The target was the hydrogenase maturation factor HypA from the Bacteroidota/Chlorobiota group: MHELSIAQNIVEIIHQYVPAAERDRVRSVFTTVGEHSGIVADSLTFSYQAITAATDLQRSMLVIEPQPFIIRCSACGTESRTEMGSIQCPACRAVETTVLSGTELRVREIELEDEPQEQS

The starting binder was a nanobody, numbered here sequentially along its chain: QVQLQESGGGLVQPGGSLRLSCAASGDISYAESTGWYRQSPGKQRELVATILSGGITIHVYSVKGRFTISRENAKNAWYLQMNSLKPEDTGVYYCHALSIGDPPSWGQGTQVTVSS

Here is the predicted structure of the unmutated complex.
């Protein structure tokens, strides 16, 4: 289960950076997922919900931020968003291209609920 | 342990903007987190936002879309851009830094007052 292992790694990142006493305040986890990362976003979201159920993260939500697949052509210099992970330049049809984005997976931001106002 | 100095606080009308700066006395490139806390009168100090060494940010919901944290290691500094300020943002803002194995470093605080 590729997405299950990824969800476990995201939970480990949360545990590394959010103290245990604050984990029930985690609201949203914004995660950048490249269009050509090999990750099915709905499967990742489902896996995250499954492993966080009945834990201190059960109220948290994984928020997927798609990153477009973009290449730069060495022959003509054009930067293009392509479909299906194509590395062929749509302007000049060369295949000497460099991938600039769209293969990444990373946690970008963690959002916490505010602390209750009556605490002092 | 580095010494931290805040600047940029002040009095501003609701809807206004302020930019807080924190200057560190030493190299912050190894700090695990650099961030901002605030304390209103009679309340405990609370996290506002922090930026981690790997670039992950943490912020509280009440500042979503209004506050932006950034960090310039080359200048030993980090910043809080505060837009669309509300009276409930009033408080003393403290910069904060944490490195593995060290006690946390805190600034002395800068007052932010949002009032008409």
């Amino acid at each position: 289960m590729h997405e299950l292992s990824i969800a476990q790694n995201i939970v480990e990142i949360i545990h590394q950076y959010v103290p245990a006493a604050e984990r029930d305040r985690v609201r949203s986890v914004f995660t950048t997922v490249g269009e050509h990362s090999g990750i099915v976003a709905d499967s990742l979201t489902f896996s995250y919900q499954a492993i966080t159920a009945a834990t201190d993260l059960q109220r948290s939500m994984l928020v997927i931020e798609p990153q477009p697949f973009i290449i730069r052509c060495s022959a003509c210099g054009t930067e293009s968003r392509t479909e299906m992970g194509s590395i062929q330049c749509p302007a000049c049809r060369a295949v000497e291209t460099t991938v600039l984005s769209g293969t990444e997976l990373r946690v970008r931001e963690i959002e916490l609920e505010d602390e209750p106002q009556e605490q002092s | 342990q580095v010494q931290l100095q805040e600047s940029g606080g002040g009095l501003v009308q609701p809807g206004g903007s302020l930019r807080l700066s924190c200057a560190a006395s030493g190299d912050i490139s190894y700090a695990e987190s650099t961030g901002w806390y605030r304390q209103s009168p009679g309340k405990q100090r609370e996290l506002v936002a922090t930026i981690l060494s790997g670039g992950i940010t943490i912020h509280v919901y009440s500042v979503k879309g209004r506050f932006t944290i950034s960090r310039e290691n080359a200048k030993n500094a980090w910043y809080l851009q505060m837009n669309s300020l509300k009276p409930e943002d009033t408080g003393v803002y403290y910069c904060h830094a944490l490195s593995i194995g060290d006690p946390p470093s805190w600034g002395q605080g800068t007052q932010v007052t949002v009032s008409s």

The site comprised a target strand running from Val107 to Leu112, a neighbouring helix bearing Tyr17, and the acidic tail beyond the strand. Binder residues 57, 59 and 61, in CDR2 and the adjoining framework, paired with the strand through backbone hydrogen bonds, while other framework residues met the tail. All structures and binding outcomes described here were computed, not measured. Each variant was made from the best design so far, termed the working design, and compared with it.

The first variant carried Leu52Ile/Gly55Arg/Thr57Val. Binder Leu52 had rested against target Tyr17, Gly55 had grazed target Arg108, and the Thr57 backbone had bonded to target Arg108 and Ile110. With these substitutions, predicted binding went down. The binder adopted another pose, with Ile52 against target Gln16 and Tyr17, and Arg55 and Val57 only brushing that helix. The lost strand pairing at position 57 probably mattered, although no single substitution could be blamed.

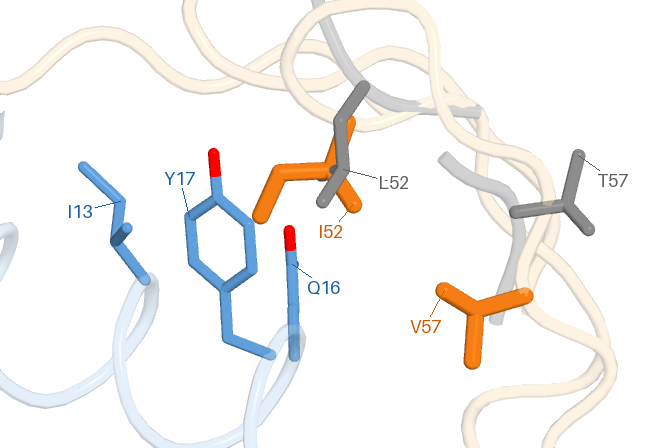
Leu52Ile and Thr57Val near target Ile13, Gln16 and Tyr17, with the old binder laid onto the new pose (old side chains gray, new ones orange, target residues blue). Only one of the repeated predictions is pictured each time, with dashes for its possible hydrogen bonds; a bond that most other predictions lack is treated as absent in the text.

Ile58Pro replaced a CDR2 side chain that lay against target Leu112. The prediction was a worse binder. The pose changed, and Pro58 met target Gln16 instead. Proline restricts the backbone and suits strands poorly, so it may have disturbed the pairing on either side while also removing a hydrophobic contact.

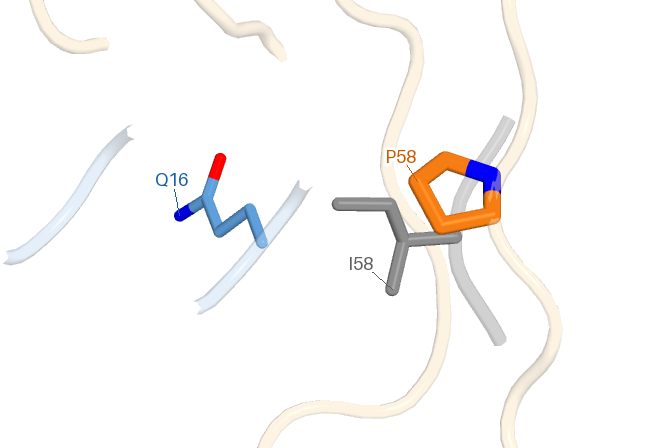
Ile58Pro and target Gln16, with the old binder laid onto the new pose.

Leu52Ala/Thr57Met/Ile58Lys altered the binder residues that met target Tyr17, the strand backbone and Leu112, respectively. This binder was predicted to underperform the working design by a wide margin. It could not be placed reliably, so its contacts were unknown. Shortening one hydrophobic side chain and charging another plausibly removed much of the nonpolar packing.

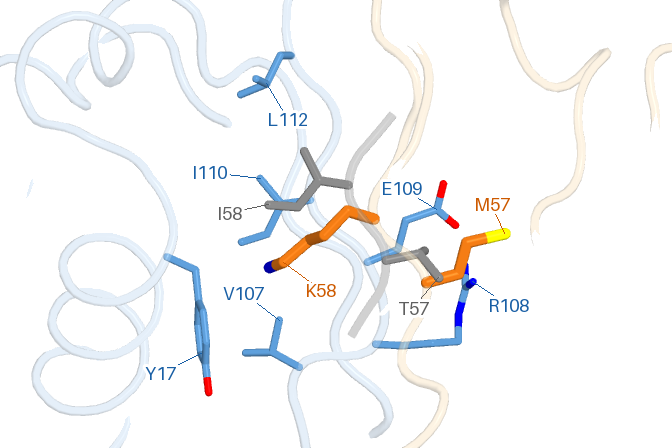
Thr57Met and Ile58Lys, overlaid on the earlier pose, near target Tyr17, Ile110 and Leu112.

Leu52His/Gly55Arg/Thr57Pro changed the binder's contact with target Tyr17, the glycine near target Arg108 and a strand-pairing threonine. Given these substitutions, the variant was expected to fall far short of the working design in binding. No dependable pose emerged. Proline lacks the amide hydrogen needed for full strand pairing at position 57, making it a likely contributor, though its effect was not isolated.

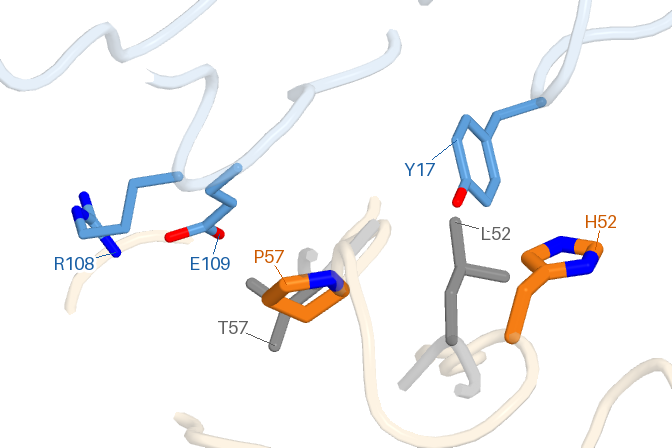
Thr57Pro and Leu52His with target Tyr17, Arg108 and Glu109.

Gly54Asp/Ile56Leu involved a CDR2 glycine with no persistent target contact and an isoleucine seated among target Tyr17, Val107 and Ile110. With both in place, the binder was predicted to bind less well. Leu56 kept Val107 and Ile110 but lost Tyr17, and Asp54 lightly touched target Arg106. Either substitution might have shifted the loop away from the helix.

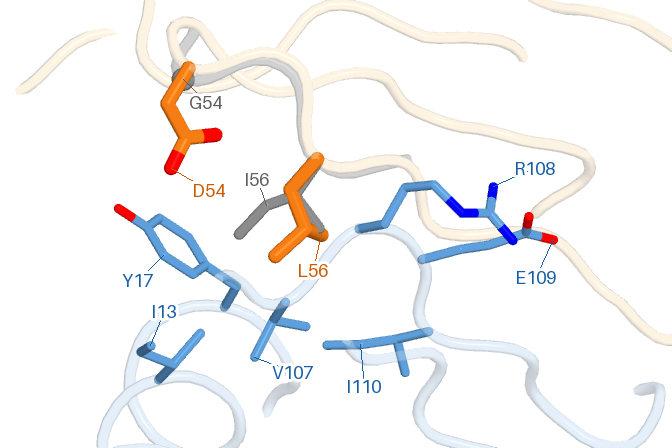
Ile56Leu and Gly54Asp near target Ile13, Tyr17 and Val107 to Ile110.

Ser99Asp changed a CDR3 residue that had no lasting contact with the target. Computed binding went up, and the variant became the working design. Asp99 formed no lasting contact either, so the interface contacts did not explain the gain.

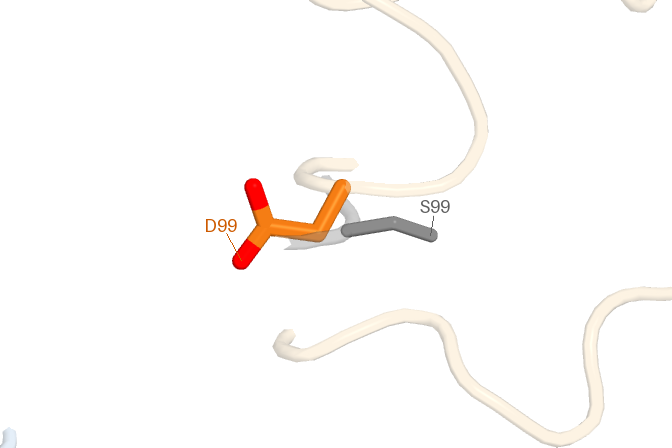
Ser99Asp, with no target residue close enough to be drawn.

Leu52Arg/Gly55Phe/Ile56Arg replaced the binder's leucine on target Tyr17, its glycine beside target Arg108 and its isoleucine between helix and strand. The result was a much worse predicted binder, with no trustworthy pose. Long, charged arginines were probably ill suited to the largely nonpolar surface of target Tyr17, Val107 and Ile110, and phenylalanine may also have strained the loop.

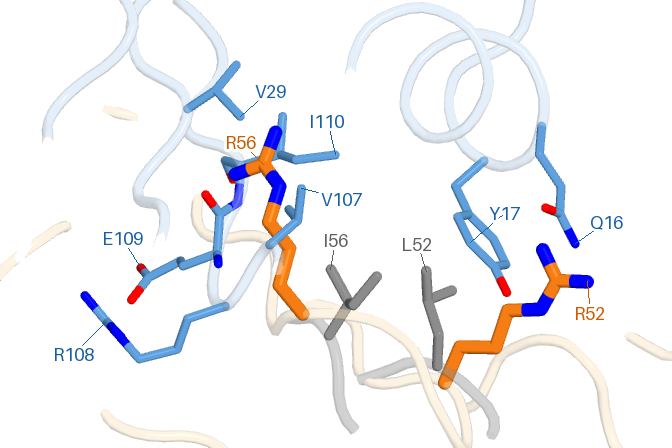
Ile56Arg and Leu52Arg, overlaid on the earlier pose, near target Tyr17, Val107, Arg108 and Ile110.

In Thr57Ala/Ile58Arg, the outgoing threonine had paired with target Arg108 and Ile110, and the isoleucine had leaned on target Leu112. This binder was computed to underperform the working design greatly, and its position on the target was uncertain. As with the earlier lysine, a charge at position 58 may have been costly beside Leu112, although alanine at 57 also favours a strand less than threonine does.

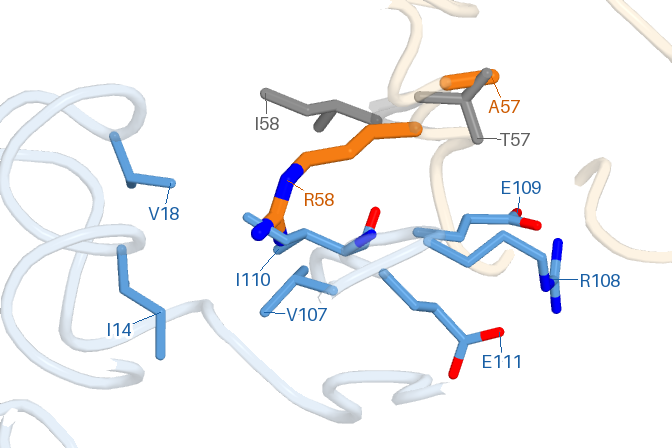
Ile58Arg and Thr57Ala, overlaid on the earlier pose, near target Ile14, Val18 and Val107 to Glu111.

Leu52Phe/Thr57Ile exchanged the binder's leucine against target Tyr17 and its threonine along the target strand. Given this pair, the variant was expected to surpass the working design in binding, and both substitutions were carried forward. Phe52 stayed on Tyr17, perhaps offering its ring a broader, aromatic partner. Ile57 preserved the backbone bonds and added packing against target Glu109, while binder Tyr61 gained contact with target Glu111. Isoleucine retains threonine's strand-favouring branched shape with more nonpolar surface, but the credit could not be divided between the substitutions.

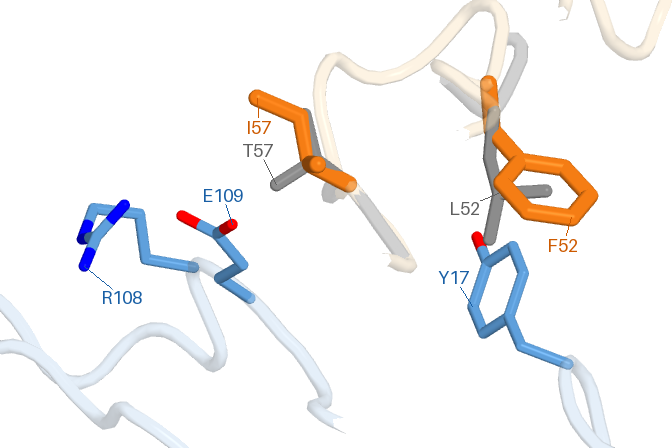
Thr57Ile and Leu52Phe with target Tyr17, Arg108 and Glu109.

Phe52Ile/Ile58Leu altered binder residues that by then both touched target Tyr17, with Ile58 also on target Leu112. With these in place, the modelled binder plausibly bound worse. Ile52 still met Tyr17, whereas Leu58 left it and lay against target Ile110 and Leu112. Target Glu111 gained a salt bridge to binder Lys64 but lost its hydrogen bond to binder His59. Poorer coverage of Tyr17 was one possible cause, suggesting that shape mattered as well as hydrophobicity.

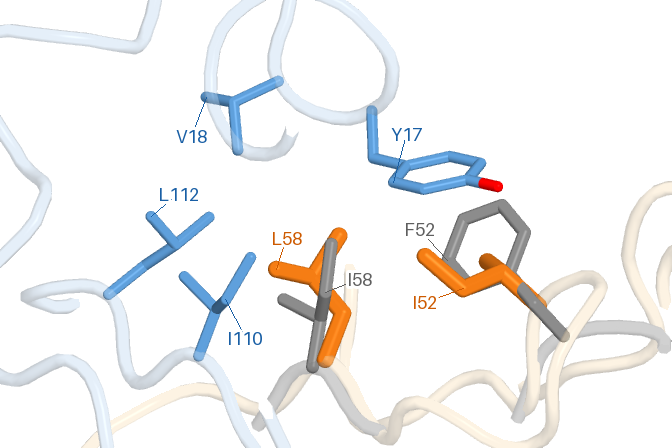
Ile58Leu and Phe52Ile with target Tyr17, Val18, Ile110 and Leu112.

Gly54Asp was then made alone, at a binder position still lacking a stable target contact. Predicted binding fell steeply, and no reliable pose was found. Since the glycine had no such contact to lose, the cause may have lain within the loop, where glycine can adopt backbone angles that are harder for other residues. The result also cast suspicion on Asp54 in the earlier Gly54Asp/Ile56Leu variant.

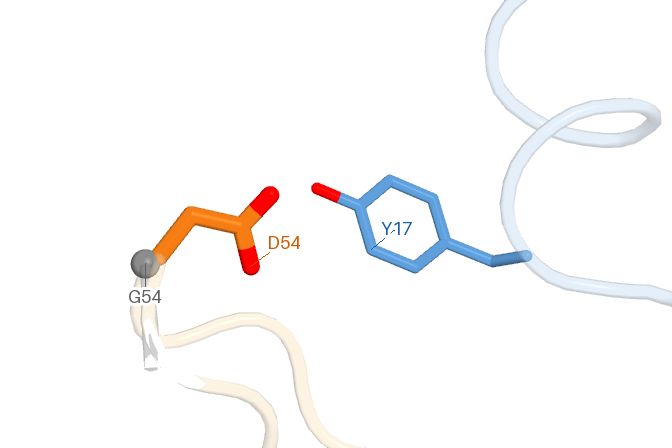
Gly54Asp, overlaid on the earlier pose, with target Tyr17.

Ile56Leu/Gly101Asp/Pro104Glu combined a substitution at the residue touching target Tyr17, Val107 and Ile110 with two at CDR3 positions outside the interface. The prediction was a better binder, and all three entered the working design. Leu56 this time retained each of those partners, while Asp101 and Glu104 made no sustained contact. Leucine may have fitted better, or the acidic residues may have acted indirectly, as Asp99 apparently did; the variant did not separate these possibilities.

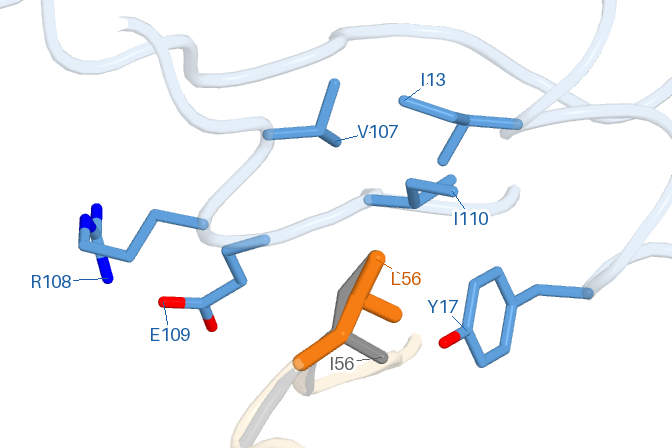
Ile56Leu near target Ile13, Tyr17 and Val107 to Ile110.

Ile28Val shortened a CDR1 side chain that did not engage the target. In predicted binding this variant roughly matched the working design, and it was not retained. Val28 likewise stayed out of the interface, and a backbone hydrogen bond gained from binder Gly42 to target Ser120 brought no evident benefit.

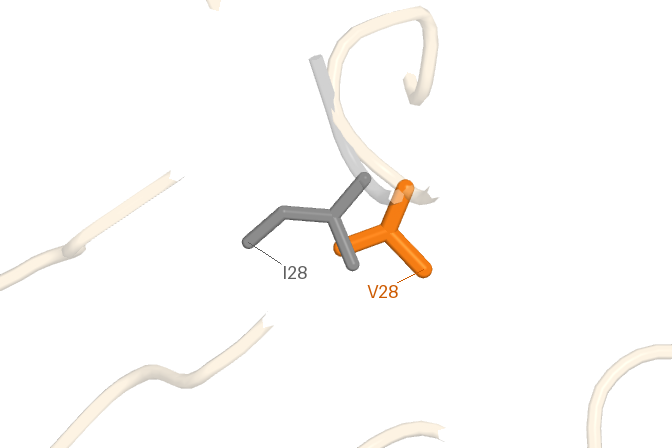
Ile28Val, with no target residue near enough to be shown.

Gly55Ile placed a branched side chain where the binder had only skimmed target Arg108. Given this substitution, binding was expected to fall short of that of the working design. Ile55 made only glancing contact with target Arg106 and Arg108, and binder Leu56 lost its packing on target Ile110, although binder Lys64 gained a salt bridge to target Glu111. The added bulk probably displaced its neighbour while supplying little contact of its own.

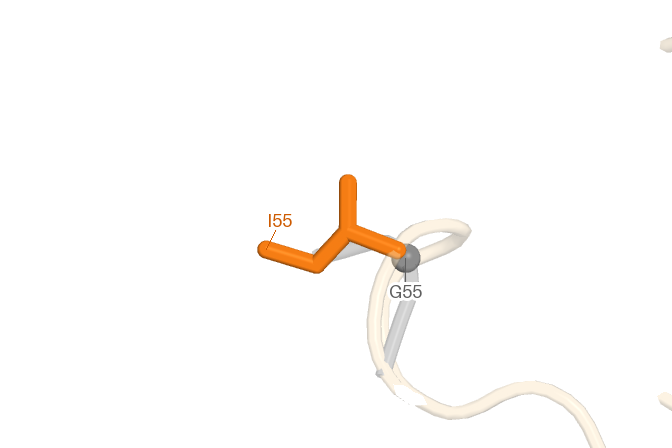
Gly55Ile, with no target residue within drawing distance.

Leu56Ala/Ile57Trp/His59Tyr spanned the centre of the interface. Binder Leu56 had bridged target Tyr17, Val107 and Ile110, Ile57 had lain on target Glu109, and His59 had hydrogen bonded to target Glu109 and Glu111. This binder was predicted to underperform the working design severely. Trp57 and Tyr59 reproduced their predecessors' contacts, including the backbone pairing, and binder Lys64 again gained the salt bridge, but Ala56 reached only Tyr17. Lost packing on Val107 and Ile110 was the most visible explanation, though a cost from the larger aromatic residues could not be excluded.

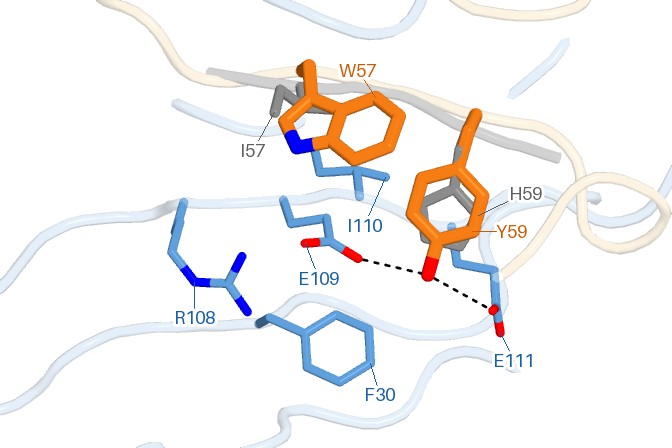
His59Tyr and Ile57Trp near target Phe30 and Arg108 to Glu111.

Phe52Tyr/Leu56Asp added a hydroxyl to the binder ring on target Tyr17 and replaced the leucine that lay among target Tyr17, Val107 and Ile110. Computed binding dropped sharply, and the complex could not be modelled with confidence. Burying a carboxylate against nonpolar side chains is costly, so Asp56 seemed the likelier cause, but Tyr52 was never examined alone.

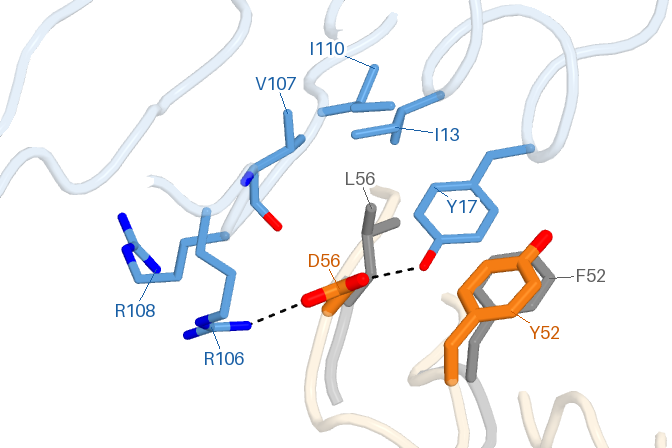
Leu56Asp and Phe52Tyr, overlaid on the earlier pose, near target Ile13, Tyr17, Val107 and Ile110.

The best design overall carried Leu52Phe/Ile56Leu/Thr57Ile/Ser99Asp/Gly101Asp/Pro104Glu. It was predicted to bind far better than the starting nanobody, through a confidently modelled interface, and its sequence was: QVQLQESGGGLVQPGGSLRLSCAASGDISYAESTGWYRQSPGKQRELVATIFSGGLIIHVYSVKGRFTISRENAKNAWYLQMNSLKPEDTGVYYCHALDIDDPESWGQGTQVTVSS

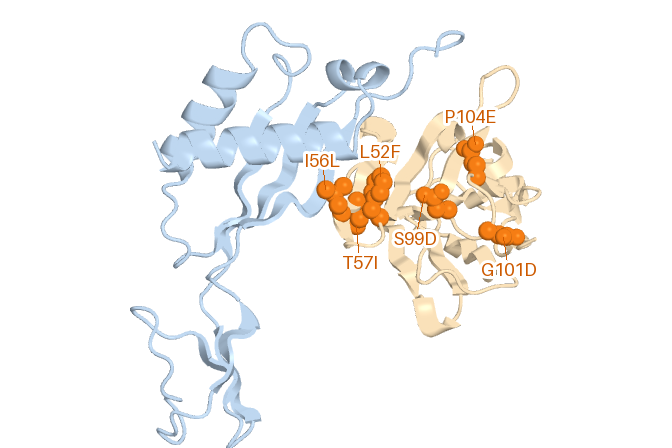
The final complex, with the target pale blue, the binder pale orange and the side chains that differ from the start as orange spheres.

Taken together, the predictions favoured a binder whose backbone at positions 57, 59 and 61 paired with the target strand, with hydrophobic side chains covering the surface between that strand and target Tyr17. The preferred set was an aromatic Phe52 on Tyr17, an aliphatic Leu56 long enough to reach target Val107 and Ile110, a branched Ile57 on target Glu109, and Ile58 spanning target Tyr17 and Leu112. Binder His59 and Ser62 supplied hydrogen bonds to acidic residues of the strand and tail. Acidic residues in CDR3 accompanied predicted gains without steady contact, though only Asp99 was tested alone. The predictions favoured keeping glycine at binder positions 54 and 55. They disfavoured variants with proline at 57 or 58, alanine at 52 or 56, or a charge at 52, 56 or 58, although most of this evidence came from combined substitutions.